User: A lone tryptophan sits on a strand at this site, alongside a helix rich in charged residues. The target is a bacterial DUF2188 domain-containing protein, and the binder is an antibody Fv.

Target: MAKQDTHHVVPNPDGGWNVKRGGGQKASHHTETKAEAEKIARGISKNQGTELIIHGKDGKIQRKDSHGNDPYPPQG

Starting antibody: VH: QVQLVQSGAEVKKPGASVKVSCKGSGYTSTNASIHWVRQAPGQRLEWIGEIILSYGLIYYNQKFKGRVTLTVDISASTAYMELSSLRSEDTAVYYCARRDWSSPGKPLRIVWGQGTLVTVSS VL: DVVMTQSPLSLPVTPGEPASISCRSSQSLLFDDGSTFLNWYLQKPGQSPQLLIYGASKRASGVPDRFSGSGSGTDFTLKISRVEAEDVGVYYCMQSLQVPYTFGQGTKVEIK

Computed backbone of the complex, before any changes:
């Protein structure tokens, strides 16, 4: 199965939280709080049709949200 | 210097709608949210909702869902709040506020508009 | 909804003296990353609200260090170490953890 496009909310070892695209090395955003990172990542994930992956402080996955894989109305 | 300038005061009859504008200046980034908050005479502040500028996600206070619509025109740097089916209890000062995304090590900044008085009376 | 309760609701002060305002939330404001979503605003007479404190204890940009916030979980305090004349107005606590975000009743601070 091909790798699915994802966006992640992950802890930053130096503090705060990063929003990253799956497989990418650079964070697109670095926020002070997890809640803010989740808001940003959810917006990006919905706009780009990617799966949203939320990690805990320990780095383990806590939640997945299939915003990009949700059914859509027929395209006109 | 970031500033938010809101449209002028409005007087409306019950059942009408109002659309308040919130024009920003002095910023170029969409890494922010616009919040809307109202304050009826003698009452506490009441949060209406939030629109995330770069991705169009909207969160509403469920109290207003179905009557309020938040929109943004990015090219005009202007956010809008429309409230329909107005009642006398909707008489309040309506504020917009821009909250920039936080960055570790930088103090949070929130910029408020000057407020827009909406009066609903027969 | 998270209910925010302030005390006192009216606080007459003498310039140069300390002041303290309490805020209690009906639910914990602690998030799973250790951050706390309690904010303090000041609304000076005839003005829009302005942010003083966020994250329970962090001063917003431009806020003098005579303002400090403390507390955890459900119990929070704003302190002004030496009240100045320009500090008059209504102080609100506000939670930003759970939609809808909610404010306390306000504490009116005025000069005796």
């Amino acid at each position: 199965m091909a790798k699915q496009d994802t966006h992640h909310v992950v802890p930053n070892p130096d503090g705060g939280w990063n929003v990253k695209r799956g497989g990418g090395q650079k964070a697109s955003h670095h926020t002070e709080t997890k809640a803010e990172a989740e808001k940003i990542a959810r917006g990006i994930s919905k706009n780009q049709g990617t799966e949203l992956i939320i990690h805990g402080k320990d780095g383990k996955i806590q939640r997945k949200d299939s915003h990009g894989n949700d059914p859509y109305p027929p395209q006109g | 210097q970031v500033q938010l300038v809101q449209s002028g005061a409005e007087v409306k009859k019950p059942g009408a709608s109002v659309k308040v504008s919130c024009k920003g200046s002095g910023y170029t980034s969409t890494n922010a949210s616009i919040h809307w908050v109202r304050q009826a005479p003698g009452q506490r502040l009441e949060w209406i909702g939030e629109i995330i500028l770069s991705y169009g996600l909207i969160y509403y206070n469920q109290k207003f869902k179905g009557r309020v619509t938040l929109t943004v025109d990015i090219s005009a740097s202007t956010a809008y709040m429309e409230l329909s089916s107005l009642r006398s209890e909707d008489t309040a000062v309506y504020y917009c506020a821009r909250r920039d995304w936080s960055s570790p090590g930088k103090p949070l900044r929130i910029v408020w508009g000057q407020g827009t008085l909406v009066t609903v009376s027969s | 909804d998270v209910v925010m309760t302030q005390s006192p609701l009216s606080l007459p002060v003498t310039p140069g003296e300390p002041a303290s305002i309490s805020c209690r939330s009906s639910q914990s404001l602690l998030f799973d990353d250790g951050s706390t979503f309690l904010n303090w605003y000041l609304q000076k007479p005839g003005q829009s609200p302005q942010l003083l404190i966020y994250g329970a204890s962090k001063r917003a940009s431009g806020v003098p260090d005579r303002f400090s916030g403390s507390g955890s979980g459900t119990d929070f305090t704003l302190k002004i170490s030496r009240v100045e004349a320009e500090d008059v107005g209504v102080y609100y606590c506000m939670q930003s953890l759970q939609v809808p975000y909610t404010f306390g009743q306000g504490t009116k601070v005025e000069i005796k």

How should I read the trials?

Advisor: Every structure and outcome here is a model's prediction, with nothing measured in an assay. Each trial is compared with the template, the best design so far. HC and LC mark the antibody's heavy and light chains, and unmarked residues are the target's. Numbering is sequential along each chain.

User: Is the variant with serine in place of HC Pro104 and isoleucine in place of LC Phe31 predicted to be the better binder?

Advisor: No, predicted worse. The proline rests on target His30, Thr31 and Glu32, and the phenylalanine on Lys34 and Ala35. The variant has no reliable pose, and neither change can be blamed alone.

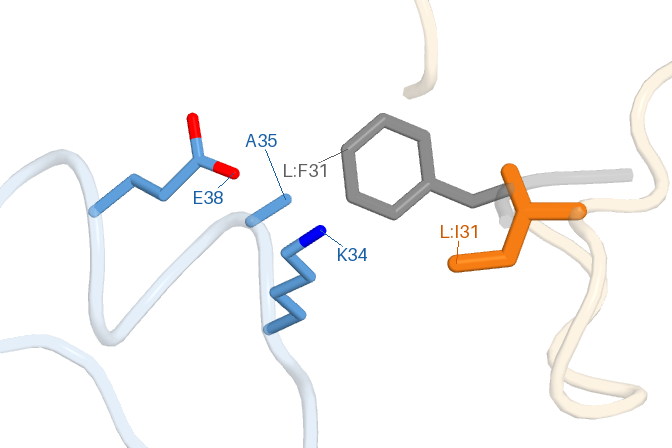
Isoleucine in place of LC Phe31, overlaid on the template pose near Lys34, Ala35 and Glu38, with the old side chain gray, the new orange and target residues blue. Only one of the repeated predictions is pictured each time, with dashes for its possible hydrogen bonds; the discussion ignores those that don't recur across predictions.

User: Rate histidine in place of HC Arg99: helps, hurts, or neutral?

Advisor: It hurts predicted binding. The arginine forms a salt bridge with Glu36. Histidine, shorter and mostly uncharged, probably cannot, though its placement is uncertain.

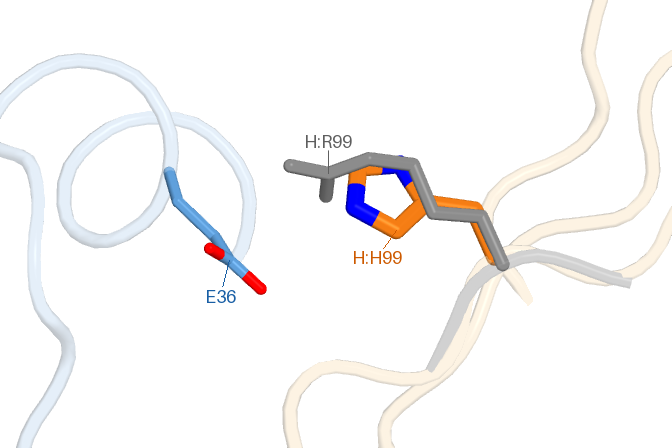
Histidine in place of HC Arg99, overlaid on the template pose near Glu36.

User: Is glutamine in place of LC Gly34 predicted to strengthen binding?

Advisor: No, predicted binding weakens. The glycine has no steady target contact and the variant's pose is unresolved, so contacts do not explain this. The loop may need glycine's backbone flexibility.

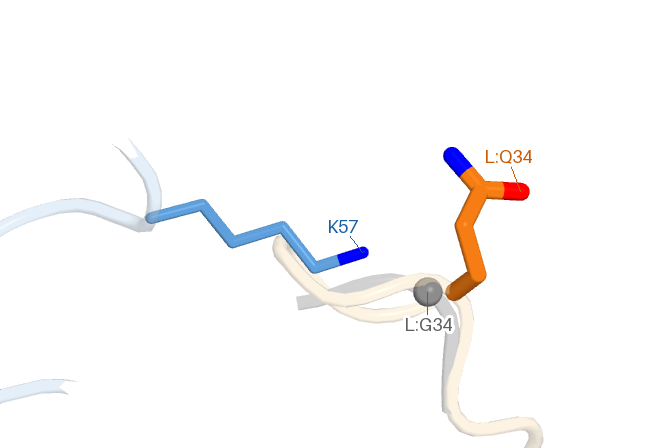
Glutamine in place of LC Gly34, overlaid on the template pose near Lys57.

User: Any binding benefit from arginine in place of HC Tyr55?

Advisor: None, it is a predicted liability. The tyrosine lies against Gly43 and Ile44 on the helix. No dependable pose emerges, but a charge plausibly suits this nonpolar patch poorly.

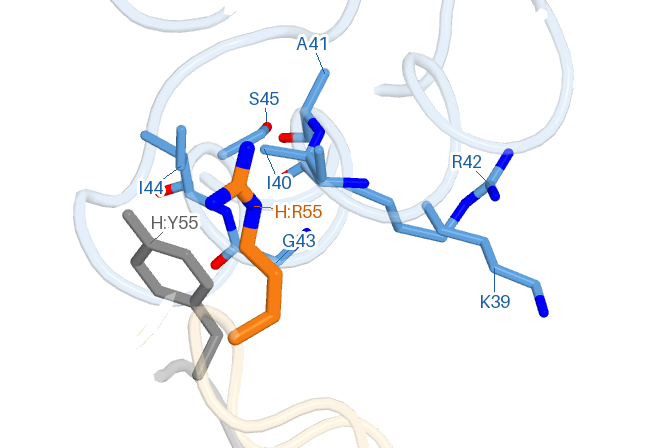
Arginine in place of HC Tyr55, overlaid on the template pose near Gly43 and Ile44.

User: Do arginine in place of HC Trp101 and glutamine in place of HC Ser103 make a better binder?

Advisor: No, predicted worse. The tryptophan covers Glu36 and Ile40, while the serine only grazes His30. Losing the ring may matter, but the changes come together and the new pose is uncertain.

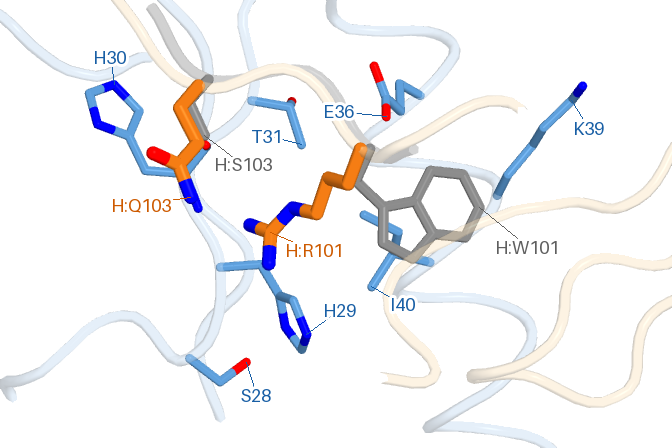
Arginine in place of HC Trp101 and glutamine in place of HC Ser103, overlaid on the template pose near His30, Glu36 and Ile40.

User: Does tyrosine in place of LC Phe31 help, hurt, or do neither?

Advisor: It helps predicted binding. The ring keeps its contacts with Lys34 and Ala35 and now reaches Glu38 and Pro74. A hydrogen bond to Glu38, made possible by the hydroxyl, likely explains the gain. This becomes the template.

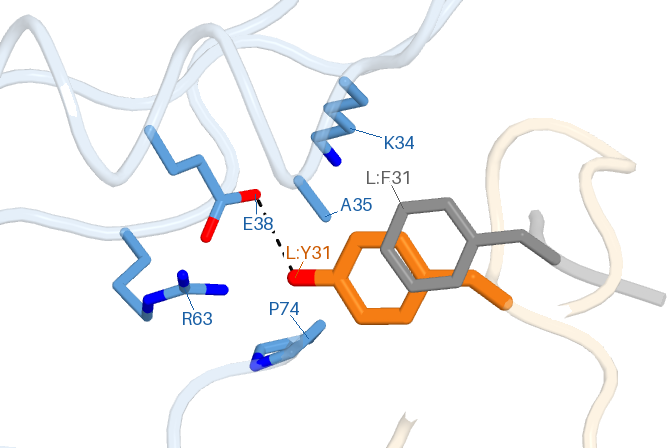
Tyrosine in place of LC Phe31, near Lys34, Ala35, Glu38 and Pro74.

User: Is binding expected to be stronger with aspartate in place of HC Pro104?

Advisor: No, it is predicted to be far weaker. Proline sits against His30 and Thr31, and the variant cannot be placed reliably. Serine here also accompanies a loss, suggesting that proline's rigidity shapes the loop.

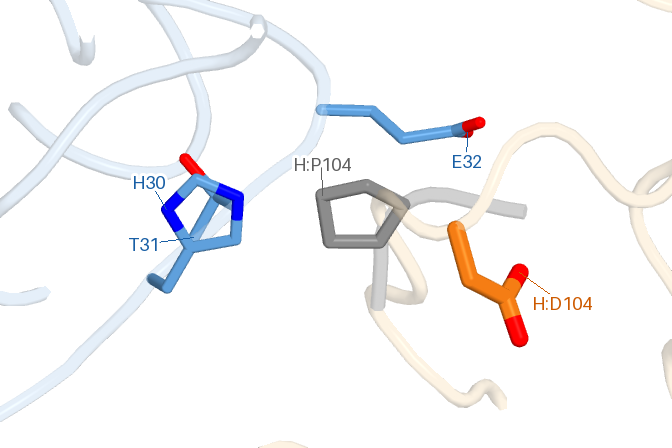
Aspartate in place of HC Pro104, near His30, Thr31 and Glu32.

User: Any benefit from asparagine in place of HC His35 with arginine in place of LC Lys58?

Advisor: None, the pair is a predicted liability. Asparagine keeps a hydrogen bond to Gln75 and arginine keeps the salt bridge to Glu32, but each loses its predecessor's packing. HC Ser102 also loses its bond to the Glu32 backbone, so the fit may be looser.

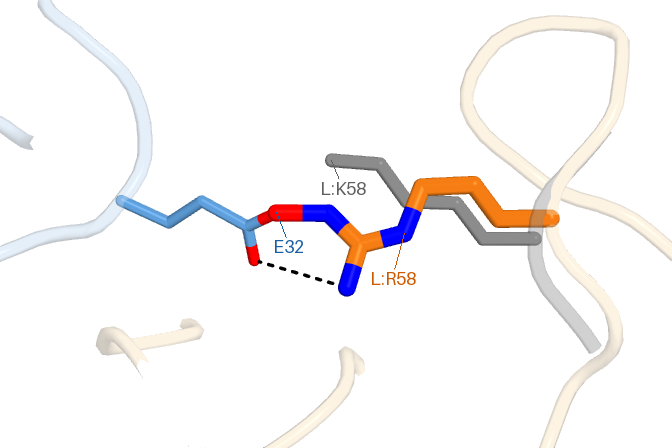
Arginine in place of LC Lys58, near Glu32.

User: Is the binder better with isoleucine in place of LC Tyr31 and arginine in place of LC Tyr54?

Advisor: No, predicted far worse, with no trustworthy pose. Isoleucine cannot supply the hydrogen bond to Glu38. LC Tyr54, in the framework, only brushes Glu32, but its replacement may contribute too.

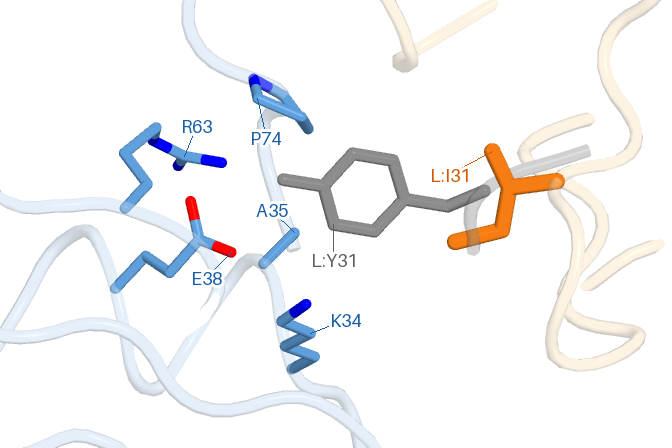
Isoleucine in place of LC Tyr31, overlaid on the template pose near Lys34, Ala35 and Glu38.

User: How do lysine in place of HC Arg99 and tryptophan in place of LC Tyr101 rate?

Advisor: Together they help predicted binding, and both enter the template. Lysine keeps a bond to the Gly76 backbone but loses the Glu36 salt bridge and Gln75 contact. Tryptophan stays against Gln75 without tyrosine's hydrogen bonds to it and Lys39. Meanwhile, LC Leu97 gains a backbone hydrogen bond with Gln75 and LC Val99 settles against that residue, which may offset the losses.

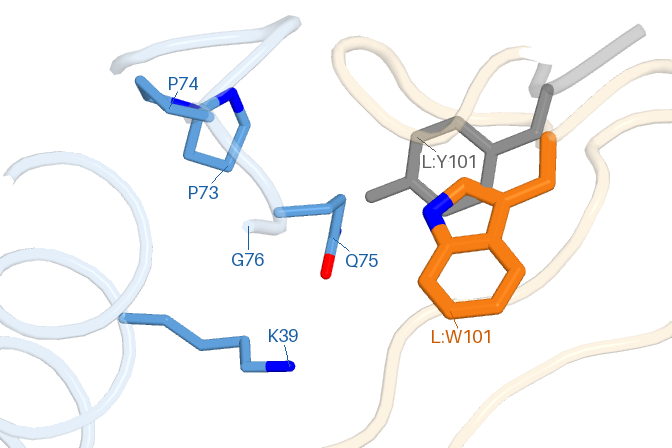
Tryptophan in place of LC Tyr101, near Lys39 and Gln75.

User: Is the variant with asparagine in place of HC Trp101 predicted to bind more strongly?

Advisor: No, far more weakly in the prediction. The ring's packing against His29 and Ile40 gives way to hydrogen bonds with His30 and Glu36. The pose shifts, bringing HC Asn31 to His29 and His30 while shedding packing at Lys39 and Gly43. Polar bonds apparently cannot replace the broad aromatic surface.

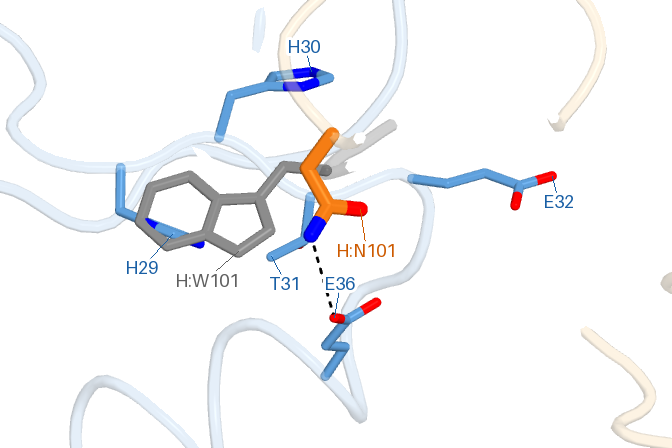
Asparagine in place of HC Trp101, with the old binder overlaid on the new pose near His29, His30 and Glu36.

User: Any binding benefit from leucine in place of LC Phe37?

Advisor: Yes, a predicted benefit, and it joins the template. Leucine still touches Thr33 and Ala35 but leaves Gly76. Again the pose shifts, with HC Asn31 engaging His29 and His30 and some packing lost at Lys39 and Gly43. The previous trial shows the same exchange, so it alone cannot explain the gain.

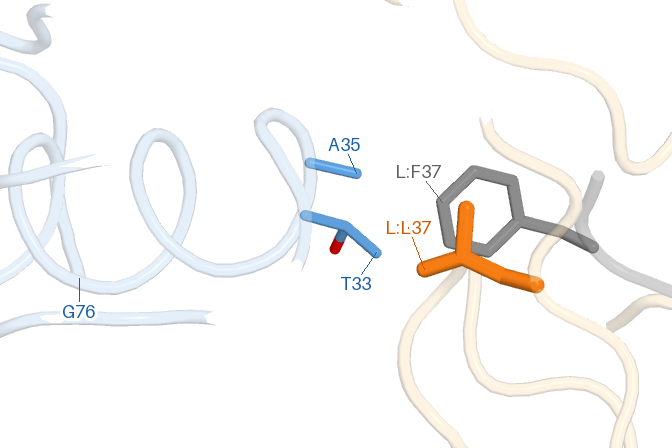
Leucine in place of LC Phe37, near Thr33, Ala35 and Gly76.

User: Do leucine in place of HC Asn31 and valine in place of HC Ile52 give a better binder?

Advisor: No, predicted worse. Leucine keeps the His29 contact but loses His30, including the bond to its backbone, and the shorter valine misses Ile40. HC Trp101 also loses its Glu32 contact and Glu36 bond, although HC Leu57 gains Ile44. Either change could be responsible.

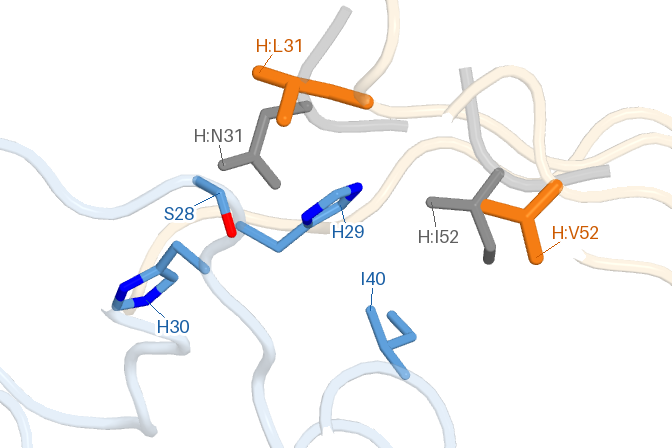
Leucine in place of HC Asn31 and valine in place of HC Ile52, near His29, His30 and Ile40.

User: Rate threonine in place of HC Tyr59: helps, hurts, or neutral?

Advisor: It is predicted to hurt. Tyrosine lies along Lys39 and hydrogen-bonds to its backbone, whereas threonine seems too short to do more than graze it. HC Asn31 also loses hold of His29 and His30.

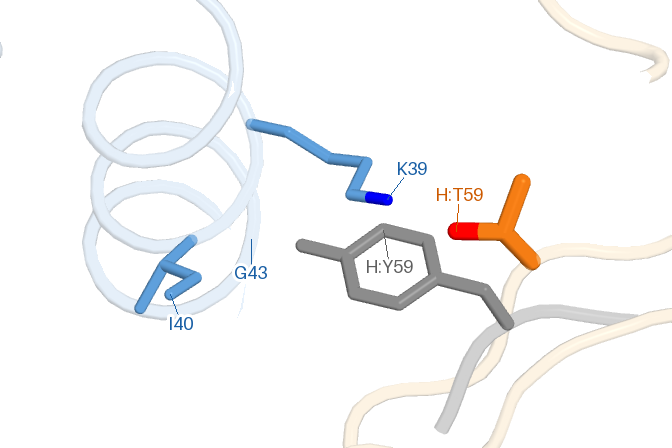
Threonine in place of HC Tyr59, near Lys39, Ile40 and Gly43.

User: Should asparagine in place of HC Leu57 strengthen binding?

Advisor: No, predicted binding is far weaker. Leucine covers Ile40 and Gly43. Asparagine stays on Gly43 and bonds to its backbone but gives up Ile40, and the HC Asn31 contacts go too. This helix face seems to prefer a nonpolar partner.

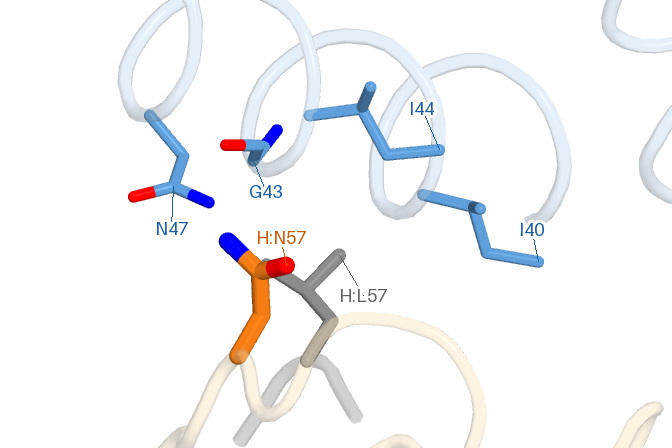
Asparagine in place of HC Leu57, near Ile40, Gly43 and Ile44.

User: Any benefit from glutamine in place of LC Val99?

Advisor: No predicted benefit and no harm, so valine stays. In this pose either side chain only skims Lys39, which probably leaves little at stake.

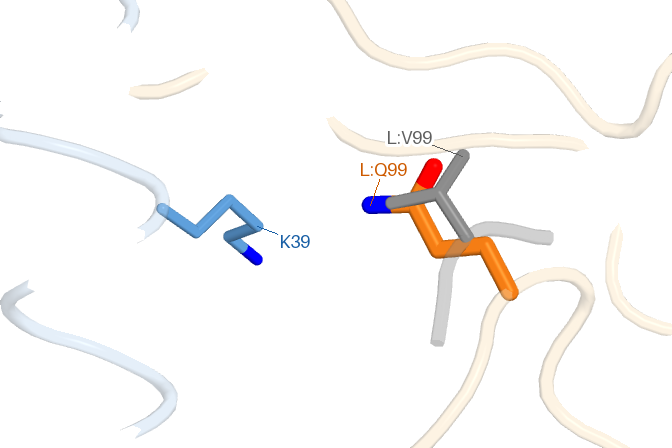
Glutamine in place of LC Val99, near Lys39.

User: Is the variant with histidine in place of LC Tyr31 and glutamine in place of LC Tyr54 the better binder?

Advisor: No, predicted far worse. Histidine keeps the hydrogen bond to Glu38 but no longer packs against it, and glutamine trades packing against Glu32 for a hydrogen bond. HC Leu57 gains Ile44 and Asn47, while HC Asn31 disengages. Tyrosine's bulk may matter at either position.

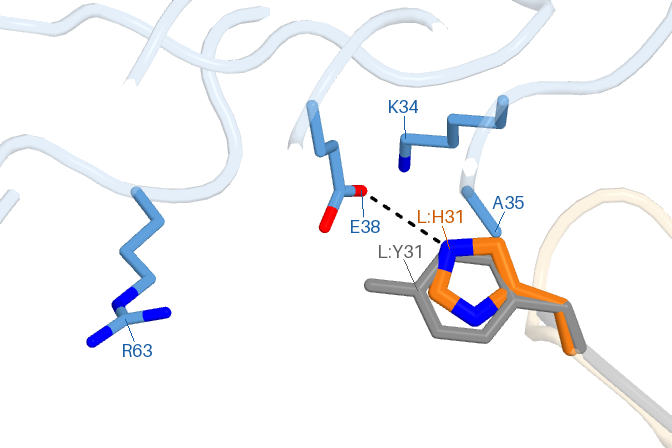
Histidine in place of LC Tyr31, near Lys34, Ala35 and Glu38.

User: Is stronger binding predicted with glycine in place of LC Asp33?

Advisor: No, it is predicted to be far weaker. Aspartate nestles against Trp17, the site's tryptophan, and Lys34, hydrogen-bonding to the former and to the latter's backbone. Glycine keeps only the backbone bond to Lys57, so the missing side chain is the likely cause. The HC Asn31 contacts also vanish, though HC Ser102 gains a bond to His30.

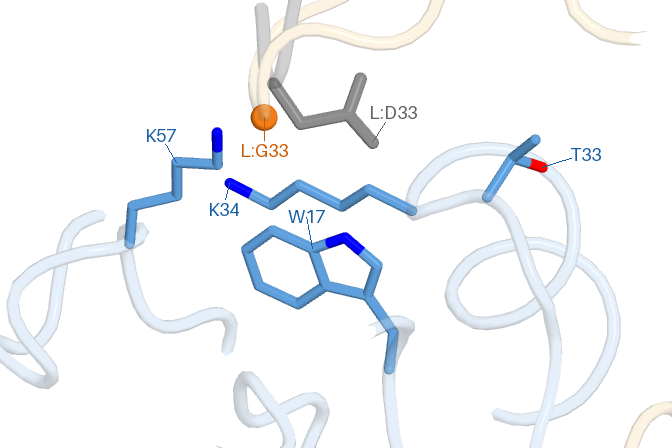
Glycine in place of LC Asp33, near Trp17, Lys34 and Lys57.

User: Which design ranks highest overall?

Advisor: This one: VH: QVQLVQSGAEVKKPGASVKVSCKGSGYTSTNASIHWVRQAPGQRLEWIGEIILSYGLIYYNQKFKGRVTLTVDISASTAYMELSSLRSEDTAVYYCARKDWSSPGKPLRIVWGQGTLVTVSS VL: DVVMTQSPLSLPVTPGEPASISCRSSQSLLYDDGSTLLNWYLQKPGQSPQLLIYGASKRASGVPDRFSGSGSGTDFTLKISRVEAEDVGVYYCMQSLQVPWTFGQGTKVEIK

It carries tyrosine in place of LC Phe31, leucine in place of LC Phe37, tryptophan in place of LC Tyr101 and lysine in place of HC Arg99. Its predicted binding is far better than the start's, with moderate confidence in the interface.

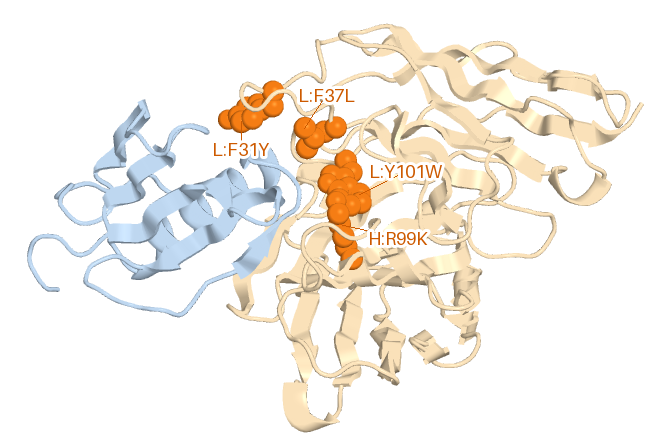
The final complex, with the target pale blue, the binder pale orange and side chains that differ from the start as orange spheres.

User: What does this target want from a binder?

Advisor: The predictions favor a large aromatic at HC Trp101, spanning His29 through Glu32 and reaching Glu36 and Ile40, with rigid HC Pro104 nearby. Along the helix they favor nonpolar HC Leu57, the rings of HC Tyr55 and HC Tyr59, leucine over phenylalanine at LC position 37, and LC Tyr31 both packing and hydrogen-bonding at Glu38. Target Trp17 is served by the hydrogen-bonding LC Asp33, with LC Gly34 best left small.

Complementary charges complete the modelled interface: HC Glu50 with Lys39, LC Asp32 with Lys34, LC Lys58 with Glu32 and, in the final pose, HC Lys99 with Glu36. The predictions argue against shrinking HC Trp101 or the contacting tyrosines, putting polar or charged groups against Ile40, Gly43 and Ile44, and giving up broad packing for a hydrogen bond.